# Designing a nanobody against an Aeropyrum protein

The target is a plant antimicrobial peptide domain-containing protein from Aeropyrum.

Target sequence, possibly a single domain: MGSGDNGRESLEEALERTLEELSLLIGKKLVGVALSTYALELVFEDCRVVAVSPSPGIPELRVSSLEEGECRCLKECLEKHGIGKEETQDCMDACIESTYKEAGGGEG

Starting nanobody, numbered sequentially along the chain: QVQLVESGGGLVQPGRSLRLSCAASGYDLGGLYVAWYRQAPGKQRELVASIFLADIIKYADSVKGRFTISRDNGKNTVYLQMNSLKPEDTAVYYCNVKALGYWGQGTQVTVSS

The two are predicted to dock like this:
Amino acid sequence: MGSGDNGRESLEEALERTLEELSLLIGKKLVGVALSTYALELVFEDCRVVAVSPSPGIPELRVSSLEEGECRCLKECLEKHGIGKEETQDCMDACIESTYKEAGGGEG
Amino acid sequence: QVQLVESGGGLVQPGRSLRLSCAASGYDLGGLYVAWYRQAPGKQRELVASIFLADIIKYADSVKGRFTISRDNGKNTVYLQMNSLKPEDTAVYYCNVKALGYWGQGTQVTVSS
């Protein structure tokens, strides 16, 4: 009765879960992207993030969510300044600081 | 439960390099806004560098061109590469996940001859 040998999720179970999470994104608008030498990140209109990064064997796929305030900031800054602009970086920093001022250890 | 652990600090001579790590456990940092701050004795804590997603990055003017922030999602870790270190860089360095209010305990960097 073989499938009871786990202390952890099997690879096949992880792939099925990931596919289910990805399927919830079908039809949703892509609103942000990031690419580095180590990761591709896709941000969707419901603030979910799909991250693809290398790992031993099969590339790691993760579905996560941005914090609500971060997602709002990203949408506003991209709408105002566009992707890949220095103004977008400044916009994000200012928006995050304004949104999360208590979390920064007090004084801002 | 989320934990952030900074590492990589130490005592080095001016002109040398250090690489700081901020490793998270219990939560996937993903593309969340993560910042490095530093605090020297008698001074206020200051932003050193921040990263949001892979390509929204900002540096303090005092470190621009010498420090590089990056992240490795496979290791759930954010890095600060610190090159051409100066005595003025001496401080405790803290990593912070701004939206979640989490701080690490800090790692000491001392630059002196």

Every structure and binding outcome here is a computed prediction, with no experimental measurement behind it.

1. What does D28H do, given that the binder's D28 in CDR1 forms a salt bridge with target R62? It is predicted to destabilize the complex, so the starting design remains the parent sequence. The variant cannot be placed reliably on the target. Histidine is mostly neutral and probably a poorer partner for arginine.

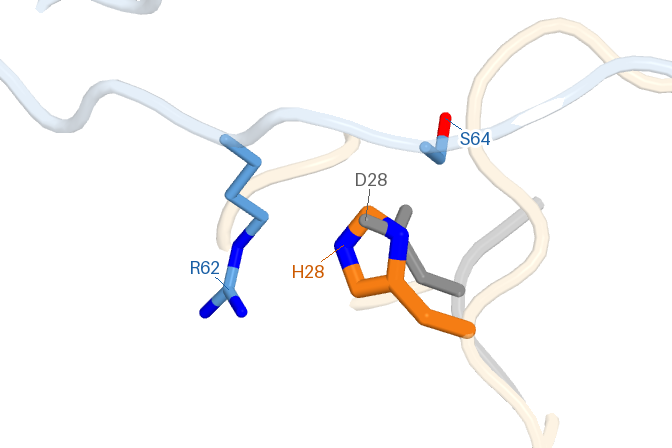
D28H, with the old side chain in gray, the new one in orange and target R62 and S64 in blue. Here and below, any dashes link polar atoms that lie close in one sampled model; the text counts only contacts that most of the models share.

2. How do L29I and I57P fare together, when binder L29 has no lasting target contact and I57 only grazes target Q89? The pair is predicted to destabilize the complex greatly and is dropped. No reliable binding geometry emerges. Proline may distort the CDR2 backbone, but this trial cannot separate the substitutions.

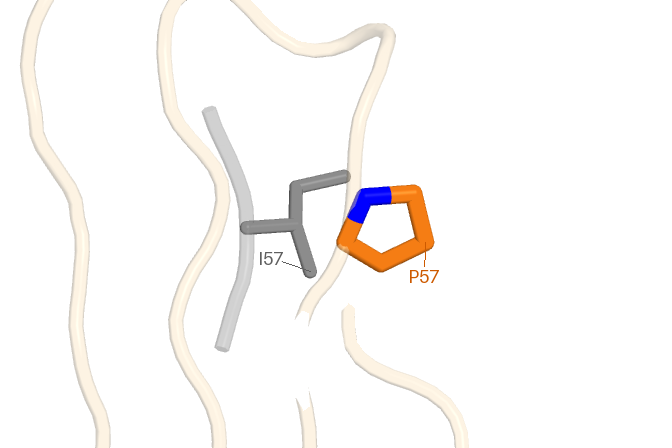
I57P, with no target residue near enough to draw.

3. What follows from L53Y, where the binder's CDR2 leucine rests against target V43? A large destabilization is predicted, and the parent sequence stands. The new contacts are uncertain, though the larger ring may be hard to accommodate in this sequence.

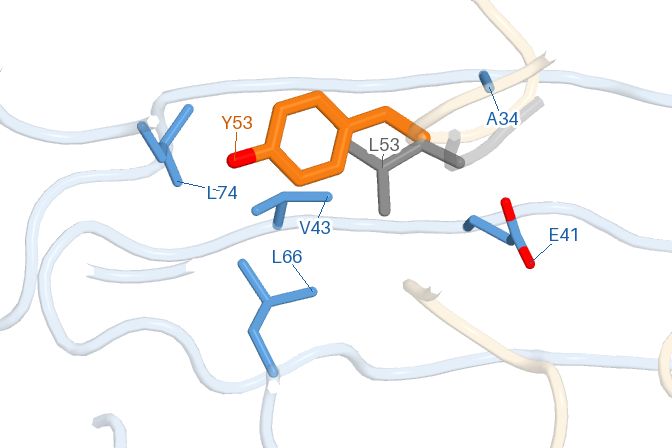
L53Y among target A34, E41, V43, L66 and L74.

4. Does A99S matter in CDR3, where the alanine lies against target E67, E70 and Y100? Predicted stability is essentially unchanged, and alanine stays. Serine keeps those contacts and adds a hydrogen bond to E70, which may only repay the cost of taking its hydroxyl out of water.

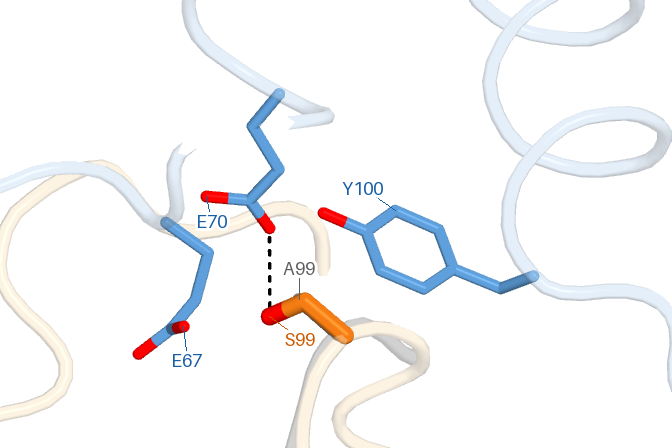
A99S beside target E67, E70 and Y100.

5. What about L32K with L53Y, replacing one leucine that touches target L66 and E70 and another that touches V43? Together they are predicted to stabilize the complex, and both enter the parent sequence. Binder K32 hydrogen-bonds to the backbone of target S65 and lies along L66, E67 and E70. Binder Y53 meets target V43 and L74, while framework N73 gains contact with target A51. Since L53Y alone is unfavorable, lysine makes the difference here, perhaps by anchoring CDR1 beside an acidic patch. Whether tyrosine adds anything of its own is unknown.

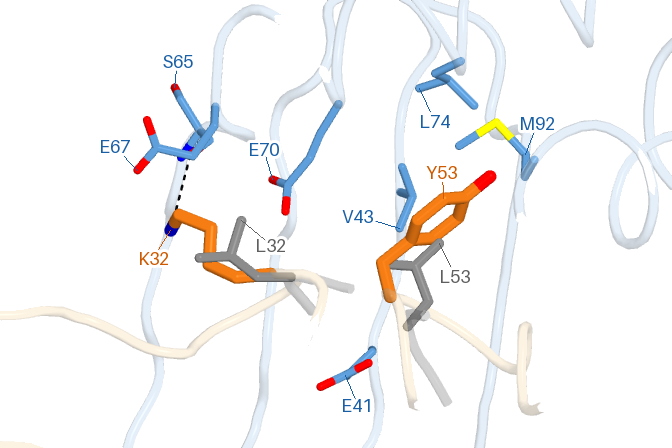
L32K and L53Y with target E41, V43, S65, E67, E70, L74 and M92.

6. How does A99S behave in this parent sequence, where the alanine touches target E67 and Y100? This time it is predicted to destabilize the complex sharply and is discarded. No dependable structure explains why the same substitution responds so differently to its background.

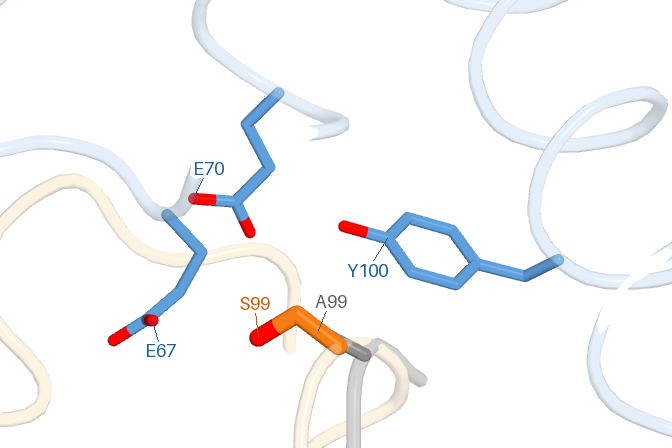
A99S near target E67, E70 and Y100.

7. What happens with K98L, when the binder's lysine contacts target I96 and Y100 and forms a salt bridge with E97? Predicted stability falls steeply, so lysine stays. The variant's placement is unresolved, but leucine cannot supply the charged tip that probably suits this site.

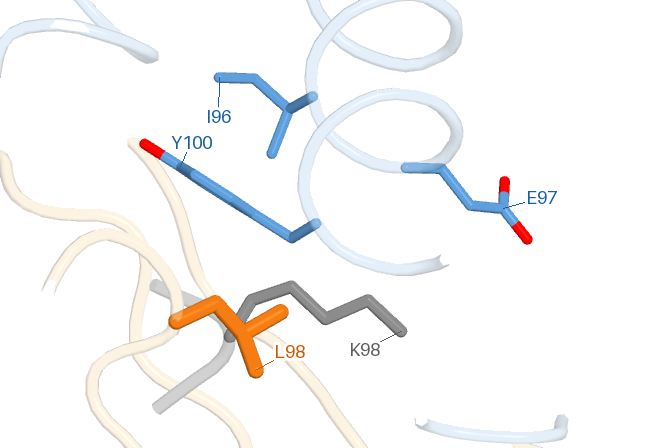
K98L with target I96, E97 and Y100.

8. What do F52R and D55N do in CDR2, where F52 sits against target L66, E70 and M92, and D55 against A34? They are predicted to destabilize the complex severely, and neither is kept. The new contacts cannot be assigned. A charge in the largely nonpolar site of F52 could be costly, although D55N may also contribute.

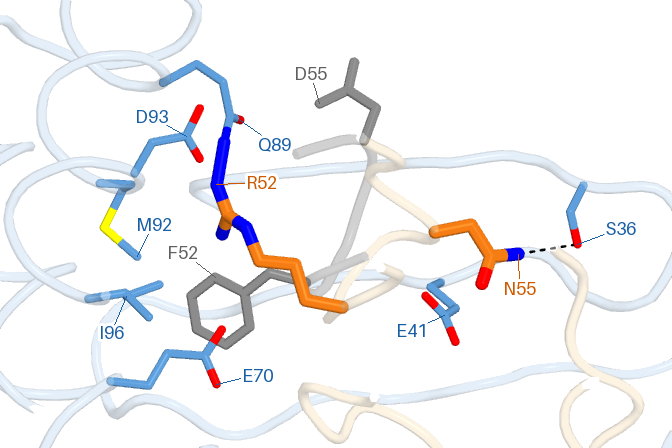
F52R and D55N with target S36, E41, E70, Q89, M92, D93 and I96.

9. How does A99F change things at the alanine next to target E67 and Y100? The prediction is a much less stable complex, and alanine is retained. No trustworthy arrangement is found. Taken with the serine result in this parent sequence, that suggests little room for a larger side chain.

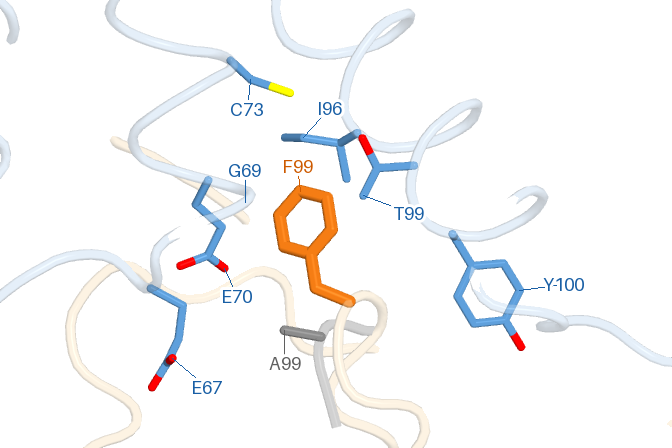
A99F amid target E67, G69, E70, C73, I96, T99 and Y100.

10. What is the effect of Y27L, given that this CDR1 tyrosine leans on target E67 and hydrogen-bonds to it? The substitution is predicted to destabilize the complex strongly and is set aside. Its binding geometry is uncertain, but losing both the ring and its hydroxyl is a plausible cause.

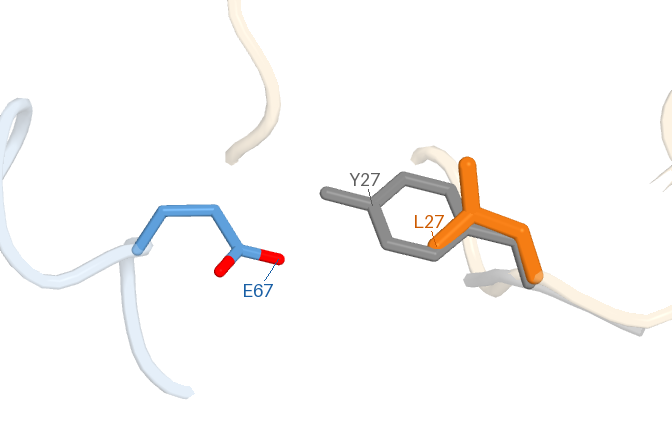
Y27L laid onto the earlier design's pose, beside target E67.

11. What comes of L100R, at a CDR3 leucine with no persistent target contact? It is predicted to stabilize the complex and joins the parent sequence. Binder R100 lies against target E67 and forms a salt bridge with it, while framework S70 loses contact with target Y38. The new charge pair probably outweighs that loss.

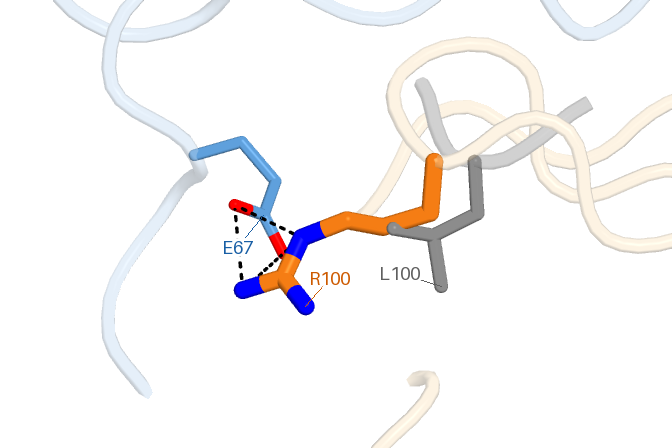
L100R next to target E67.

12. How does G31V fare, where the CDR1 glycine only brushes target V49 and L66? The complex is predicted to be destabilized, so glycine remains. Valine does settle against both residues, so the contacts do not explain the result. The loop may need glycine's backbone freedom.

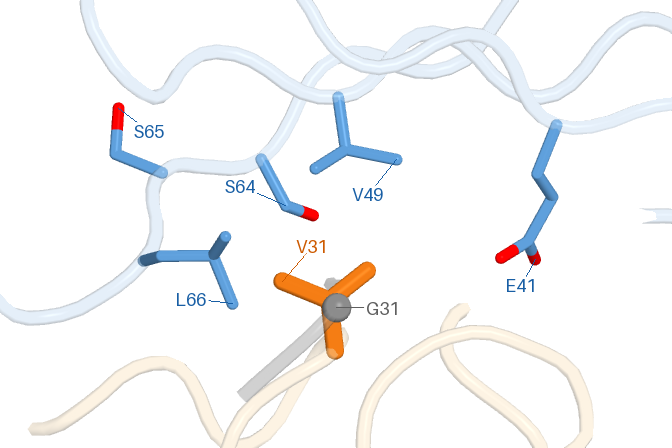
G31V with target E41, V49, S64, S65 and L66.

13. What does K98R do, with the lysine now paired with target E97 and resting on Y100? It is predicted to destabilize the complex and is not kept. Arginine still touches Y100 but loses the salt bridge. Binder D28 also loses its hydrogen bond to target S64, and binder Y53 its contact with target A34. In exchange, the backbones of binder G30 and G74 bond to target S64 and S53, respectively, and binder S70 regains target Y38. With leucine also unfavorable, lysine's shape seems to matter along with its charge.

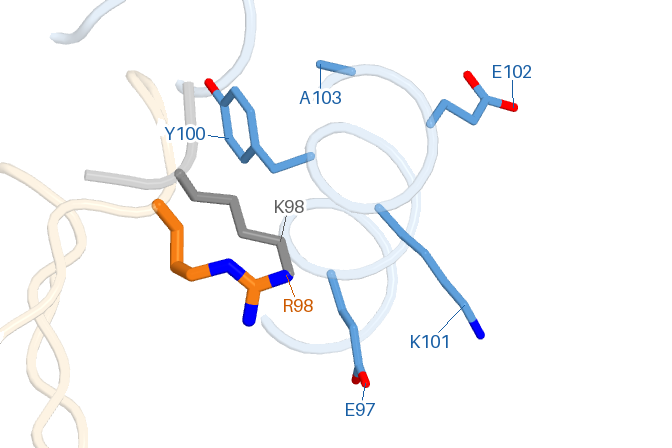
K98R with target E97, Y100, K101, E102 and A103.

14. What about G101Y, at a CDR3 glycine that just reaches target G104? Destabilization is predicted, leaving the parent sequence unchanged. Tyrosine finds no steady partner, and binder D28 and Y53 lose their hydrogen bond to target S64 and contact with target A34, respectively. The added bulk may shift the binder.

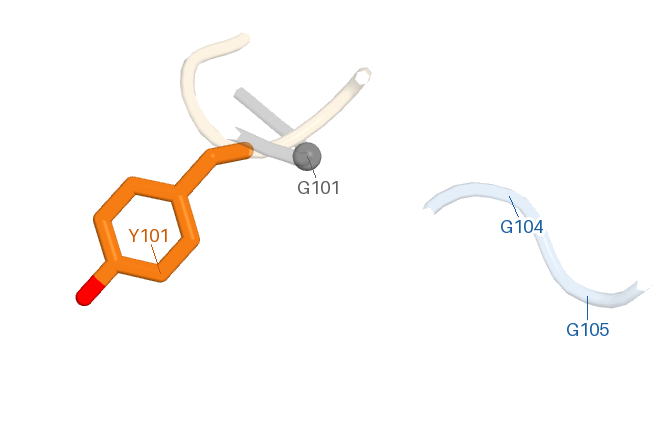
G101Y near target G104 and G105.

15. How does the complex respond to F52N, when the phenylalanine contacts target L66, E70, M92 and I96? It is predicted to be far less stable, and phenylalanine stays. The variant has no well-defined position. This trial isolates residue 52 and suggests, consistent with the earlier arginine variant, that it needs a large hydrophobic side chain.

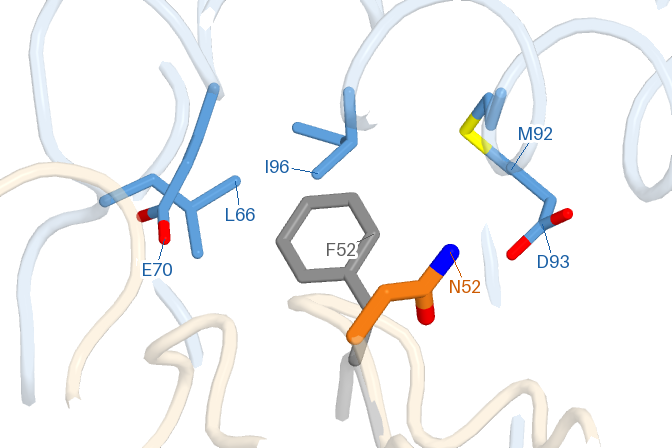
F52N laid onto the earlier design's pose, with target L66, E70, M92, D93 and I96.

16. What results from G30L, where the CDR1 glycine lightly touches target S64? Predicted stability stays about level, and glycine is kept. Leucine spreads across target V49, A51, R62, V63 and S64, but a cost in loop conformation may cancel the extra packing.

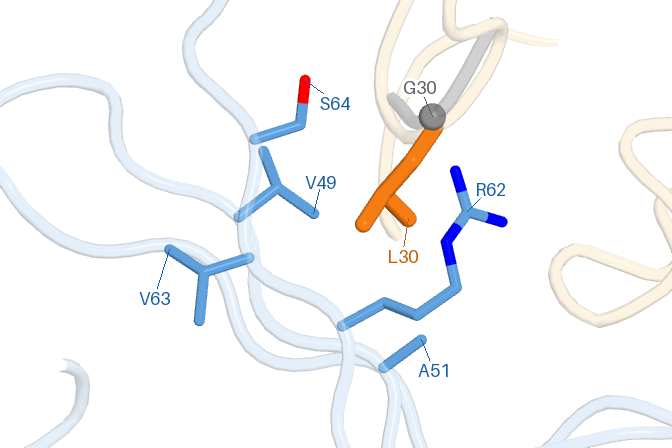
G30L with target V49, A51, R62, V63 and S64.

17. What does A54I do, where the CDR2 alanine touches target A34 and its backbone hydrogen-bonds to E41? It is predicted to stabilize the complex and is carried forward. Isoleucine covers target G32, V33, A34, E41 and V43, although the backbone bond is no longer seen and binder Y53 loses contact with target A34. The branched hydrophobic side chain probably fills this strand surface better than a methyl group.

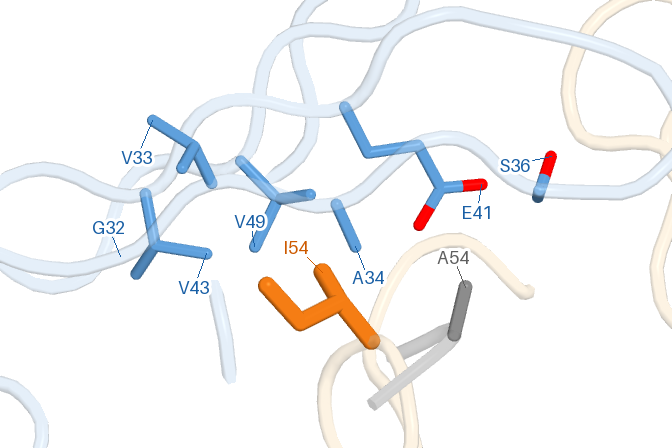
A54I with target G32, V33, A34, S36, E41, V43 and V49.

The best design overall carries L32K, L53Y, A54I and L100R, and is predicted to form a far more stable complex than the starting nanobody.

Final sequence: QVQLVESGGGLVQPGRSLRLSCAASGYDLGGKYVAWYRQAPGKQRELVASIFYIDIIKYADSVKGRFTISRDNGKNTVYLQMNSLKPEDTAVYYCNVKARGYWGQGTQVTVSS

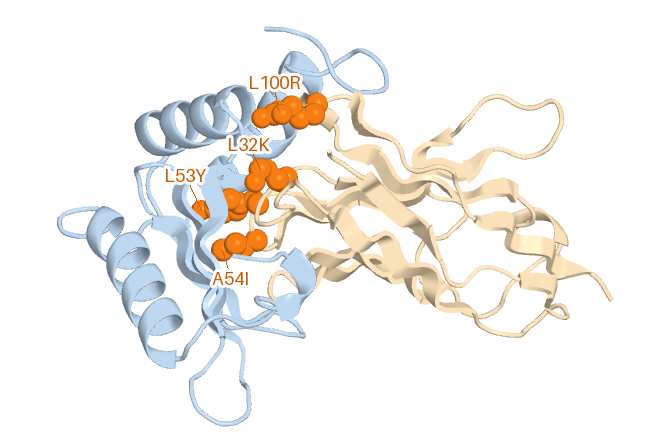
The final complex, with the target in pale blue, the binder in pale orange and the changed side chains as orange spheres.

Against this target, the predictions favor a hydrophobic CDR2. Binder F52 sits on the helix bearing target M92 and I96, and I54 covers the strands around target A34 and V43. Binder Y53 reaches target V43, L74 and M92, but is supported only in combination with K32.

Around that core, they favor positive charges and hydrogen-bond donors facing acidic residues: binder Y27, K32 and R100 all meet target E67. Aspartate is preferred at binder position 28, opposite target R62. Lysine is preferred at 98, where in the final model it bonds to the backbone of target Y100, while binder K58 pairs with target D93 and E97.

The predictions argue against polar replacements for binder F52, leucine at 27, and larger side chains at 31, 99 and 101. Extra contacts alone do not ensure a predicted gain, and a substitution needs judging afresh whenever the parent sequence changes.